# Editing a minibinder against a Lentzea Roadblock/LAMTOR2 protein

The target is a Roadblock/LAMTOR2 domain-containing protein from Lentzea.

Target sequence: MSTQAAQNSGALPLRRRGSTTPVAAPAMARQAAGTNARKMTEALQEIHGSIDTISINGVLIATRDGLVLCGVTRDVEDDGVAAMAAASAGLASQFTSQARIGLPKAVFFEGDSGQVGVFGVDEDTLMVVLGKRDTTMGMFNVVAKQALTLLQNVLARD

Starting binder sequence: MSEEAREKIRELAEAIDESQELAREALKEGDIREANRYLRRFLESLLELFDVLEEEAREERRRRQ

Computed backbone of the complex, before any changes:
């Protein structure tokens, strides 16, 4: 068992392997993950009845090269969305560098019928959230960031 | 909110917690196929939770009209 100290799994095809981590305490890791999900579910429940309709049409995980790793989407082509998300993240990096505001955290697109949010999960991975009309940008951002936090907890290592 | 919706939200929150933990464990073991399976389940549960919340908000808005 001690020989598996480097058993940090790679990220979704993105190779987060190689970290020298001792055998994890599974109960502690499970508690942290479960606690975050419950807190965010409760927060969403508290605001749903007093806020505009939240309409999320899909969530995608992709590489920064535009490869879909996993996705549940509606009415869109995952590959095309992932390619555009990767392109926009690259442009955002140039933009935030030029504006001297550091590395990009998110890119938002607001159309007349919905929203797209592109978020950095880690060095190699993006999350894309697709919203439908009737969602304000504020509520879309709140919901998308809660999904991001949950996903980052999946990718976290001890 | 209906009792049915409350129960479904609870079930989805538990599915999200379980799938997160299983995906994380699969990633630690380098089992990419297993990790992708649980990540899909996580995303499905999350999207379904958003659907439930959206429907309850719509129903409340309809009652006020």
């Amino acid at each position: 068992m001690s020989t598996q100290a480097a058993q940090n799994s790679g990220a979704l095809p993105l190779r987060r392997r190689g970290s020298t981590t001792p055998v994890a305490a599974p109960a502690m890791a499970r508690q942290a993950a479960g606690t975050n999900a419950r807190k965010m579910t409760e927060a969403l429940q508290e605001i749903h009845g007093s806020i505009d309709t939240i309409s999320i049409n899909g969530v995608l995980i992709a590489t920064r090269d535009g490869l879909v790793l996993c996705g549940v989407t509606r009415d869109v082509e995952d590959d095309g969305v992932a390619a555009m998300a990767a392109a926009s993240a690259g442009l955002a990096s140039q933009f935030t560098s030029q504006a001297r505001i550091g590395l990009p955290k998110a890119v938002f697109f607001e159309g007349d019928s919905g929203q797209v949010g592109v978020f950095g999960v880690d060095e190699d991975t993006l999350m894309v959230v697709l919203g439908k009309r009737d969602t304000t940008m504020g509520m879309f951002n709140v919901v998308a960031k809660q999904a991001l936090t949950l996903l980052q907890n999946v990718l976290a290592r001890d | 909110m209906s009792e049915e919706a409350r129960e479904k939200i609870r079930e989805l929150a538990e599915a999200i917690d379980e799938s997160q933990e299983l995906a994380r464990e699969a990633l630690k073991e380098g089992d990419i196929r297993e990790a992708n399976r649980y990540l899909r389940r996580f995303l499905e549960s999350l999207l379904e939770l958003f659907d439930v919340l959206e429907e309850e908000a719509r129903e409340e808005r309809r009652r006020r009209q």

All structures and binding effects described here are computed, not measured.

## 1. L47S and F50Y

With L47S and F50Y together, predicted affinity falls. On the binder's second helix, L47 packs against target I56, G58, V72 and R74, and F50 against target L44, I56 and V143. The variant has no reliable pose. Both edits put a hydroxyl on a mostly nonpolar surface, and either could be responsible. The starting design remains the current lead.

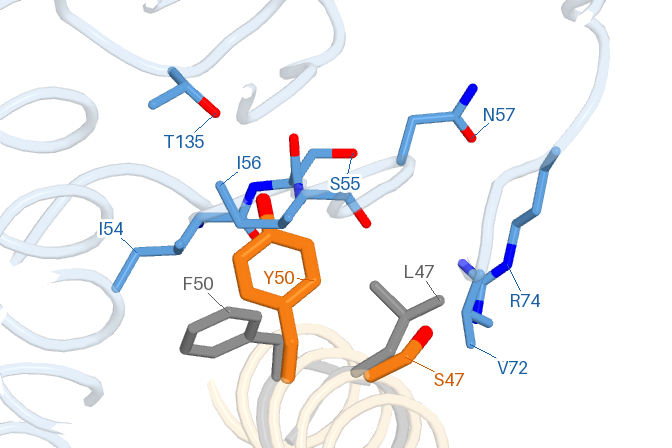
L47S and F50Y overlaid on the earlier pose near target I56, V72 and R74, with old side chains gray, new ones orange and target residues blue. Dashes in these pictures mark polar contacts in a single prediction; the text follows the consensus of the predictions, so the two can differ.

## 2. F42L

F42L is predicted to diminish binding and is dropped. In helix 2, F42 rests on target L150 and L151. With leucine, no convincing complex forms, perhaps because a shorter side chain covers that pair less well.

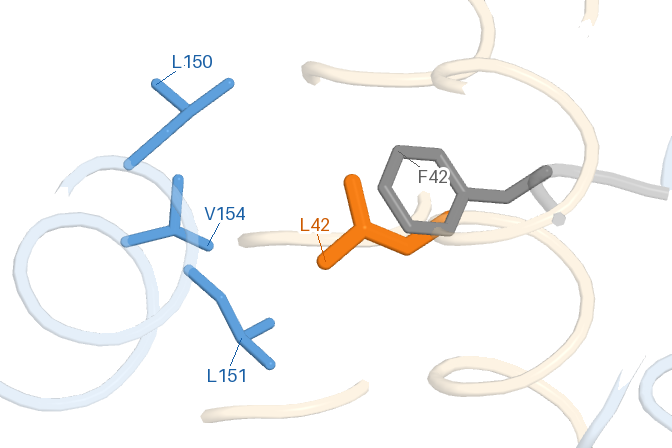
F42L beside target L150, L151 and V154.

## 3. R24Y

Predicted affinity decreases with R24Y, so arginine stays. This helix 1 residue only grazes target A29, N153, V154 and A156. Such faint contacts do not explain why tyrosine leaves the pose uncertain.

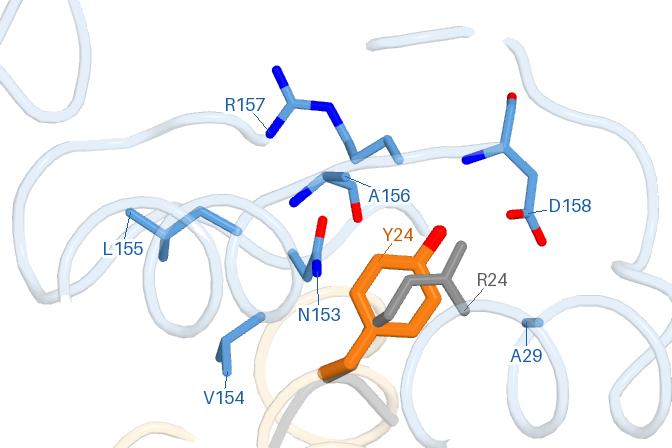
R24Y overlaid on the earlier pose near target A29, N153, V154 and A156.

## 4. L47I

L47I is predicted to be damaging and is discarded. Leucine's fit against target I56, G58, V72 and R74 gives way to an unresolved pose. Isoleucine is equally large and nonpolar but branches nearer the backbone, which suggests that shape matters here.

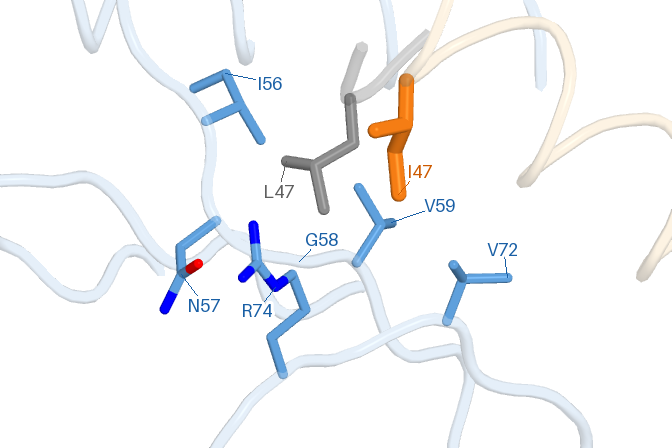
L47I beside target I56, G58, V72 and R74.

## 5. E54D

E54D is predicted to boost binding and gives a new lead. In helix 2, glutamate lies against target T53 and S55 and hydrogen-bonds to S55. Aspartate packs on target I54 instead, and the binder shifts. The shorter side chain may seat the helix better while keeping its charge.

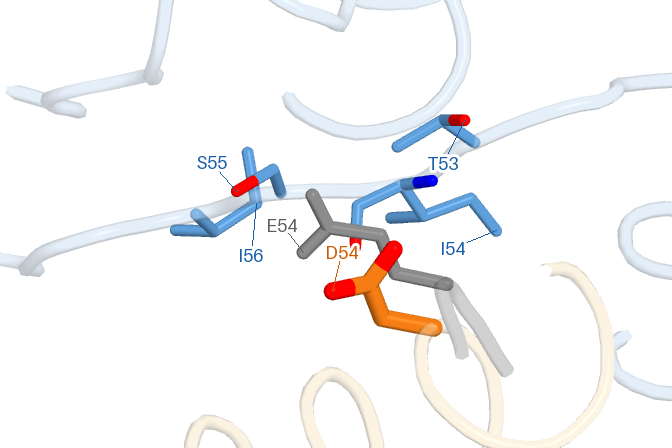
E54D beside target T53, I54 and S55.

## 6. L27H

Predicted affinity falls sharply with L27H, and the current lead stands. Late in helix 1, L27 just brushes target V154 and L155. The histidine variant has no dependable pose, a larger effect than these light contacts explain.

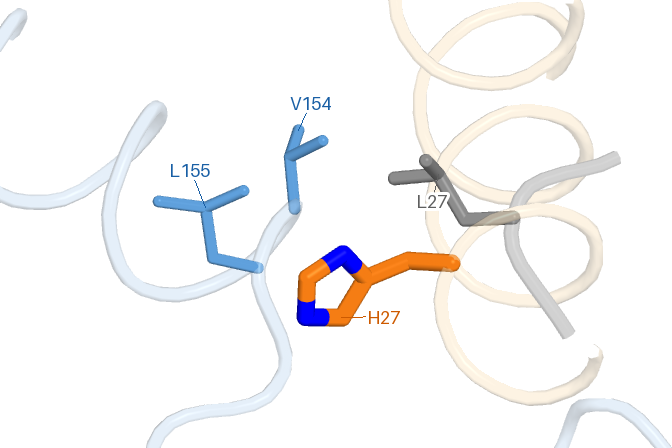
L27H beside target V154 and L155.

## 7. F42M

F42M is predicted to be very damaging and is set aside. Phenylalanine packs on target L150 and L151, whereas methionine yields no trustworthy pose. As in step 2, this version of the binder seems to depend on the ring.

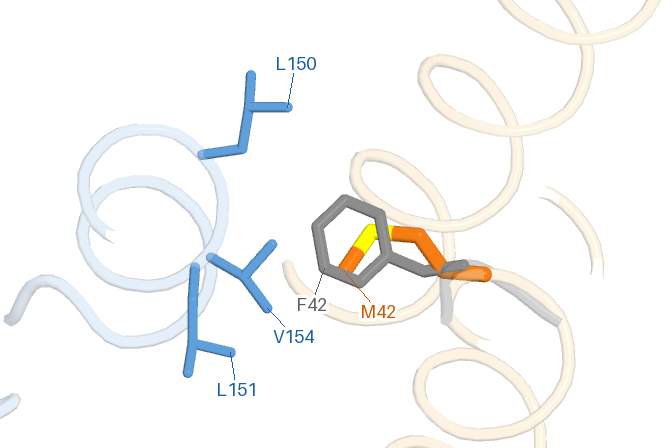
F42M overlaid on the earlier pose near target L150, L151 and V154.

## 8. A13D and F42M

With A13D and F42M, predicted affinity rises, and both join the current lead. In helix 1, A13 touches target A37, while D13 packs on and hydrogen-bonds to target T41. M42 moves from phenylalanine's site on target L150 and L151 to V154. Binder I16 gains contact with target L150, and binder L39 with target V154.

Only A13D separates this variant from step 7, so it makes the difference when methionine is present. Its hydrogen bond may steady the binder enough for the nonpolar side chains to repack.

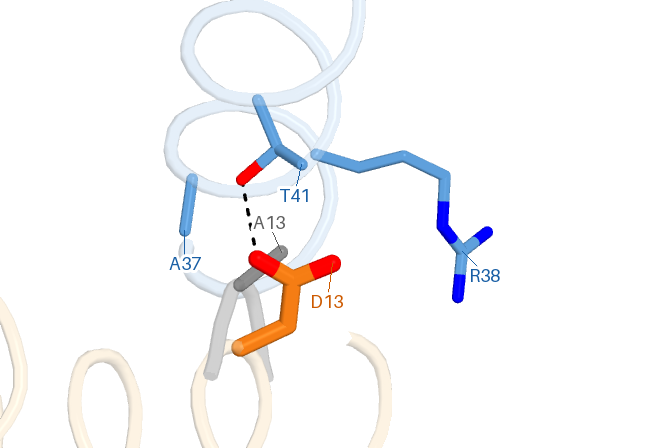
A13D beside target A37, R38 and T41.

## 9. R33E

R33E is predicted to be tolerated, with essentially no change, and is not adopted. Neither side chain at this helix 2 position makes lasting contact with the target, which probably explains why reversing the charge matters so little.

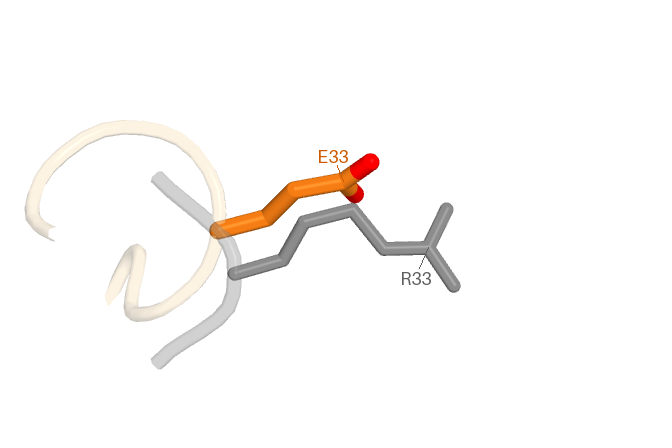
R33E, with no target residue close enough to draw.

## 10. R61T

R61T is predicted to diminish binding greatly, so arginine stays. Near the end of helix 2, R61 hydrogen-bonds to the backbone of target I51, a residue that threonine scarcely reaches. The pose shifts, binder D13 loses its bond to target T41, and binder F50 leaves target L44. Threonine may be too short to hold this end in place.

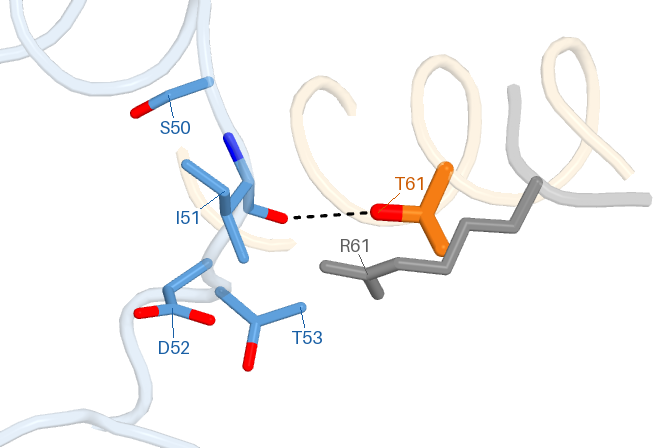
R61T beside target I51, D52 and T53.

## 11. L27H

On the current lead, L27H is predicted to be advantageous and is kept. Leucine packs on target V154, while histidine lies against target L155, and binder A23 takes up contact with V154. Binder M42 leaves V154, and binder N36 loses its hydrogen bond to the backbone of target L69.

The lead has gained A13D and F42M since step 6. Their repacking may position the histidine ring to use L155, so an edit's value can depend on its surroundings.

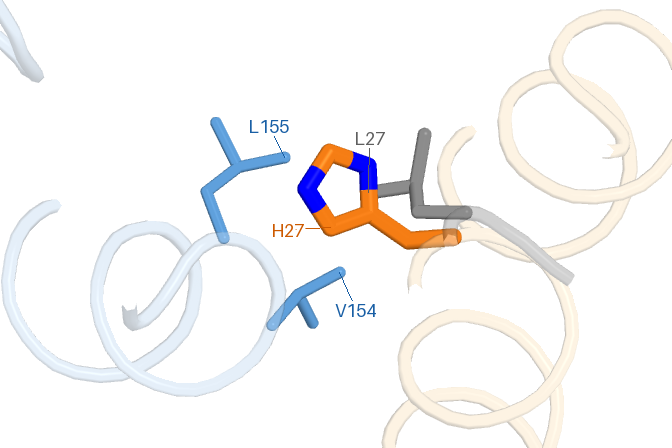
L27H next to target V154 and L155.

## 12. D17H and L39S

Predicted affinity decreases steeply with D17H and L39S, and neither is kept. D17 in helix 1 hardly meets target A37, but L39 in helix 2 packs among target I61, L151 and V154. No clear pose emerges. Losing leucine's nonpolar bulk is a plausible cause, though the edits are not separated.

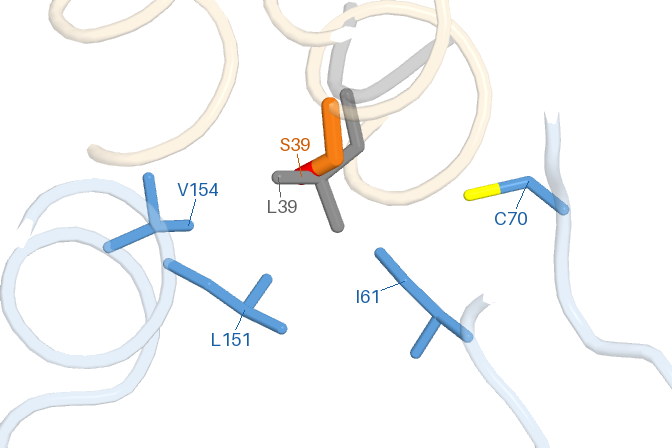
L39S overlaid on the earlier pose near target I61, L151 and V154.

## 13. L39R and L46M

Together, L39R and L46M are predicted to be highly damaging, and the current lead holds. L39 sits against target I61, L151 and V154, and L46, two turns along, against target M40, A147 and L150. The variant finds no reliable placement. Arginine brings charge to a nonpolar patch, but methionine's different shape could also contribute.

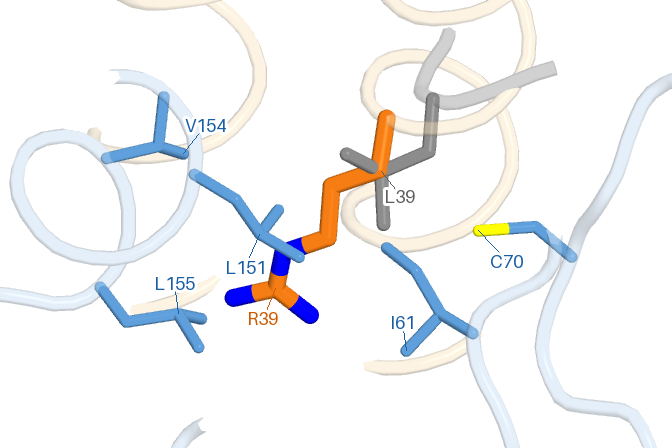
L39R beside target I61, L151 and V154.

## 14. L47V

L47V makes predicted affinity fall heavily and is dropped. Leucine covers target I56, G58 and V72, while valine leaves the pose undetermined. Like isoleucine, it branches early, and it may lack the reach to fill the space over the glycine.

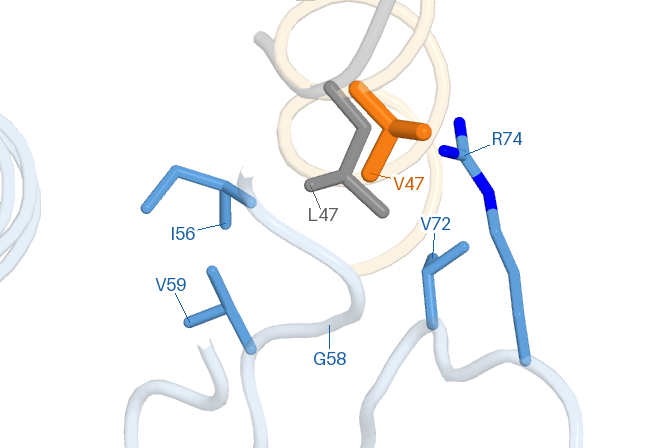
L47V overlaid on the earlier pose near target I56, G58 and V72.

## 15. F50V

F50V is predicted to diminish binding severely and is set aside. The ring spans target L44, I54, I56 and V143, and without it no credible pose is found. In this lead, valine may leave too much space unfilled.

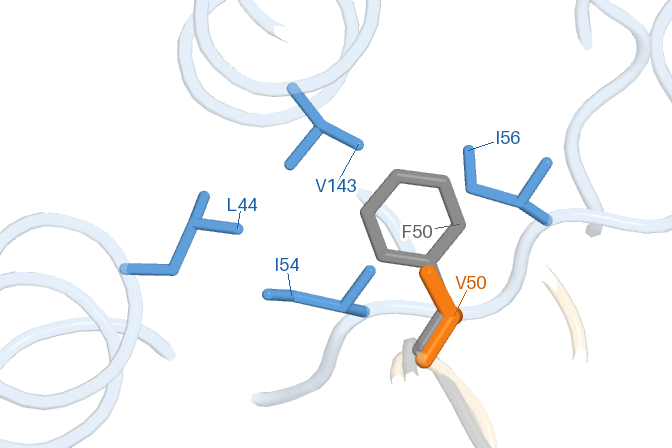
F50V overlaid on the earlier pose near target L44, I54, I56 and V143.

## 16. Q20E and F50V

Predicted affinity increases with Q20E and F50V, and both are carried forward. In helix 1, Q20 hydrogen-bonds to the backbone of target L150 and packs on target V154. E20 packs on target L150 and N153 and hydrogen-bonds to N153. The pose shifts, and V50 keeps target I54 and V143 while exchanging L44 and I56 for M40. Binder D13 gains packing and hydrogen bonds with target N36.

The comparison with step 15 isolates Q20E when valine is present. Its new polar contact may favor a placement that suits the smaller side chain.

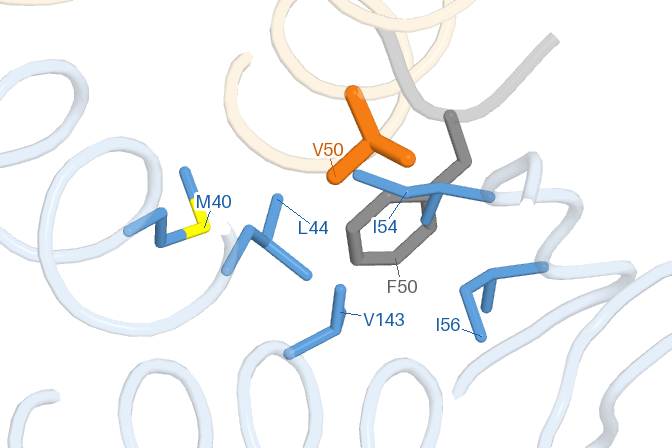
F50V among target M40, L44, I54, I56 and V143.

## 17. R33E, A35T, L49T and R61H

R33E, A35T, L49T and R61H, all in helix 2, are jointly predicted to boost binding and enter the current lead. Position 33 stays clear of the target, and T35 brushes target V154, where alanine has no steady contact. T49 retains leucine's contact with target M40 but gives up N36 and A37. H61 packs on target I51, while arginine only skims target I51, D52 and T53.

As the pose shifts, binder V50 reaches target I56 and binder R58 forms a salt bridge with target D134. Binder D13 loses packing and a hydrogen bond with target N36, and binder E20 leaves target L150. The gains may outweigh these losses, but no single edit can be credited.

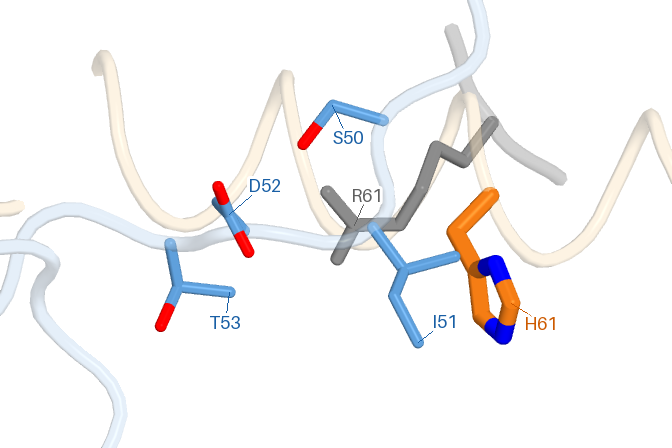
R61H beside target I51, D52 and T53.

## 18. L47F and V50N

With L47F and V50N, predicted affinity falls a long way, and both are discarded. L47 packs on target I56, G58 and V72, and V50 on target M40, I54, I56 and V143. The new pair gives no dependable pose. Phenylalanine may crowd its site, asparagine may bury an unpaired amide, or both.

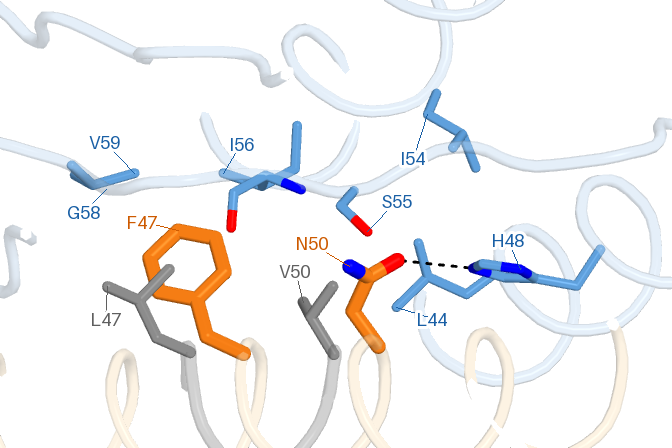
L47F and V50N near target L44, I54, I56 and G58.

## 19. K28P

K28P is predicted to be severely damaging, leaving the current lead unchanged. Lysine has no persistent target contact, yet proline makes the pose unreliable. Proline lacks a backbone NH and may distort the end of helix 1, beside binder H27.

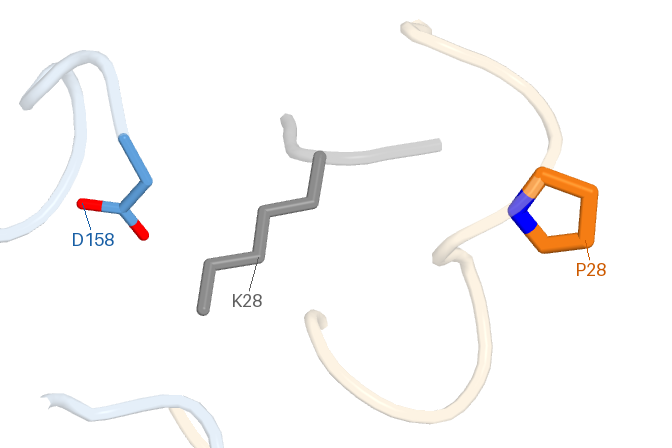
K28P overlaid on the earlier pose near target D158.

## The final design

The best design comes from step 17. It carries A13D, Q20E, L27H, R33E, A35T, F42M, L49T, F50V, E54D and R61H. Its predicted binding is far better than the starting design's, and its interface is modelled with confidence.

Final sequence: MSEEAREKIRELDEAIDESEELAREAHKEGDIEETNRYLRRMLESLLETVDVLDEEAREEHRRRQ

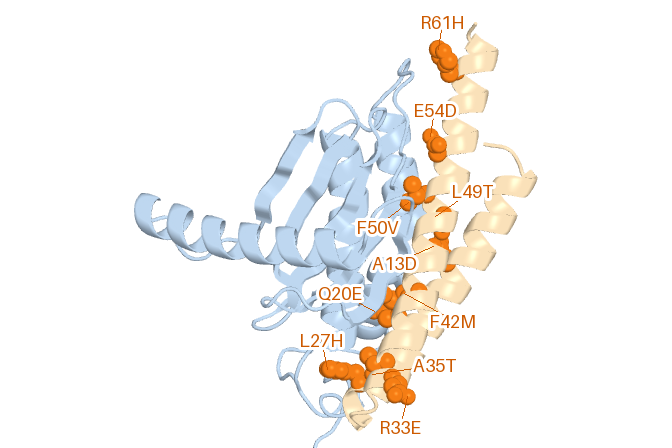
The final complex, with the target pale blue, the binder pale orange and side chains that differ from the start as orange spheres.

## What this target wants from a binder

The predictions favor a nonpolar face on helix 2. Binder L39, L43, L46 and L47 cover target strand residues V59, I61, C70 and V72 and helix residues M40, A147 and V154. Leucine is preferred at 47, where even isoleucine and valine lower predicted affinity. Nonpolar residues also suit 42 and 50, but methionine is favored only once D13 is present, and valine once E20 is.

Around this core, the models favor polar anchors: binder D13 to the backbone of target A37, E20 to target N153, D51 to target R74, D54 to the backbone of target I54, and R58 to target D134. At the edges, binder H27 rests on target L155 and H61 on target I51.

The predictions argue against proline at 28, threonine at 61 and tyrosine at 24. Polar or charged residues at 39, 47 and 50 also look unfavorable, though they appear only in paired edits. Smaller core side chains are best avoided unless a supporting edit accompanies them.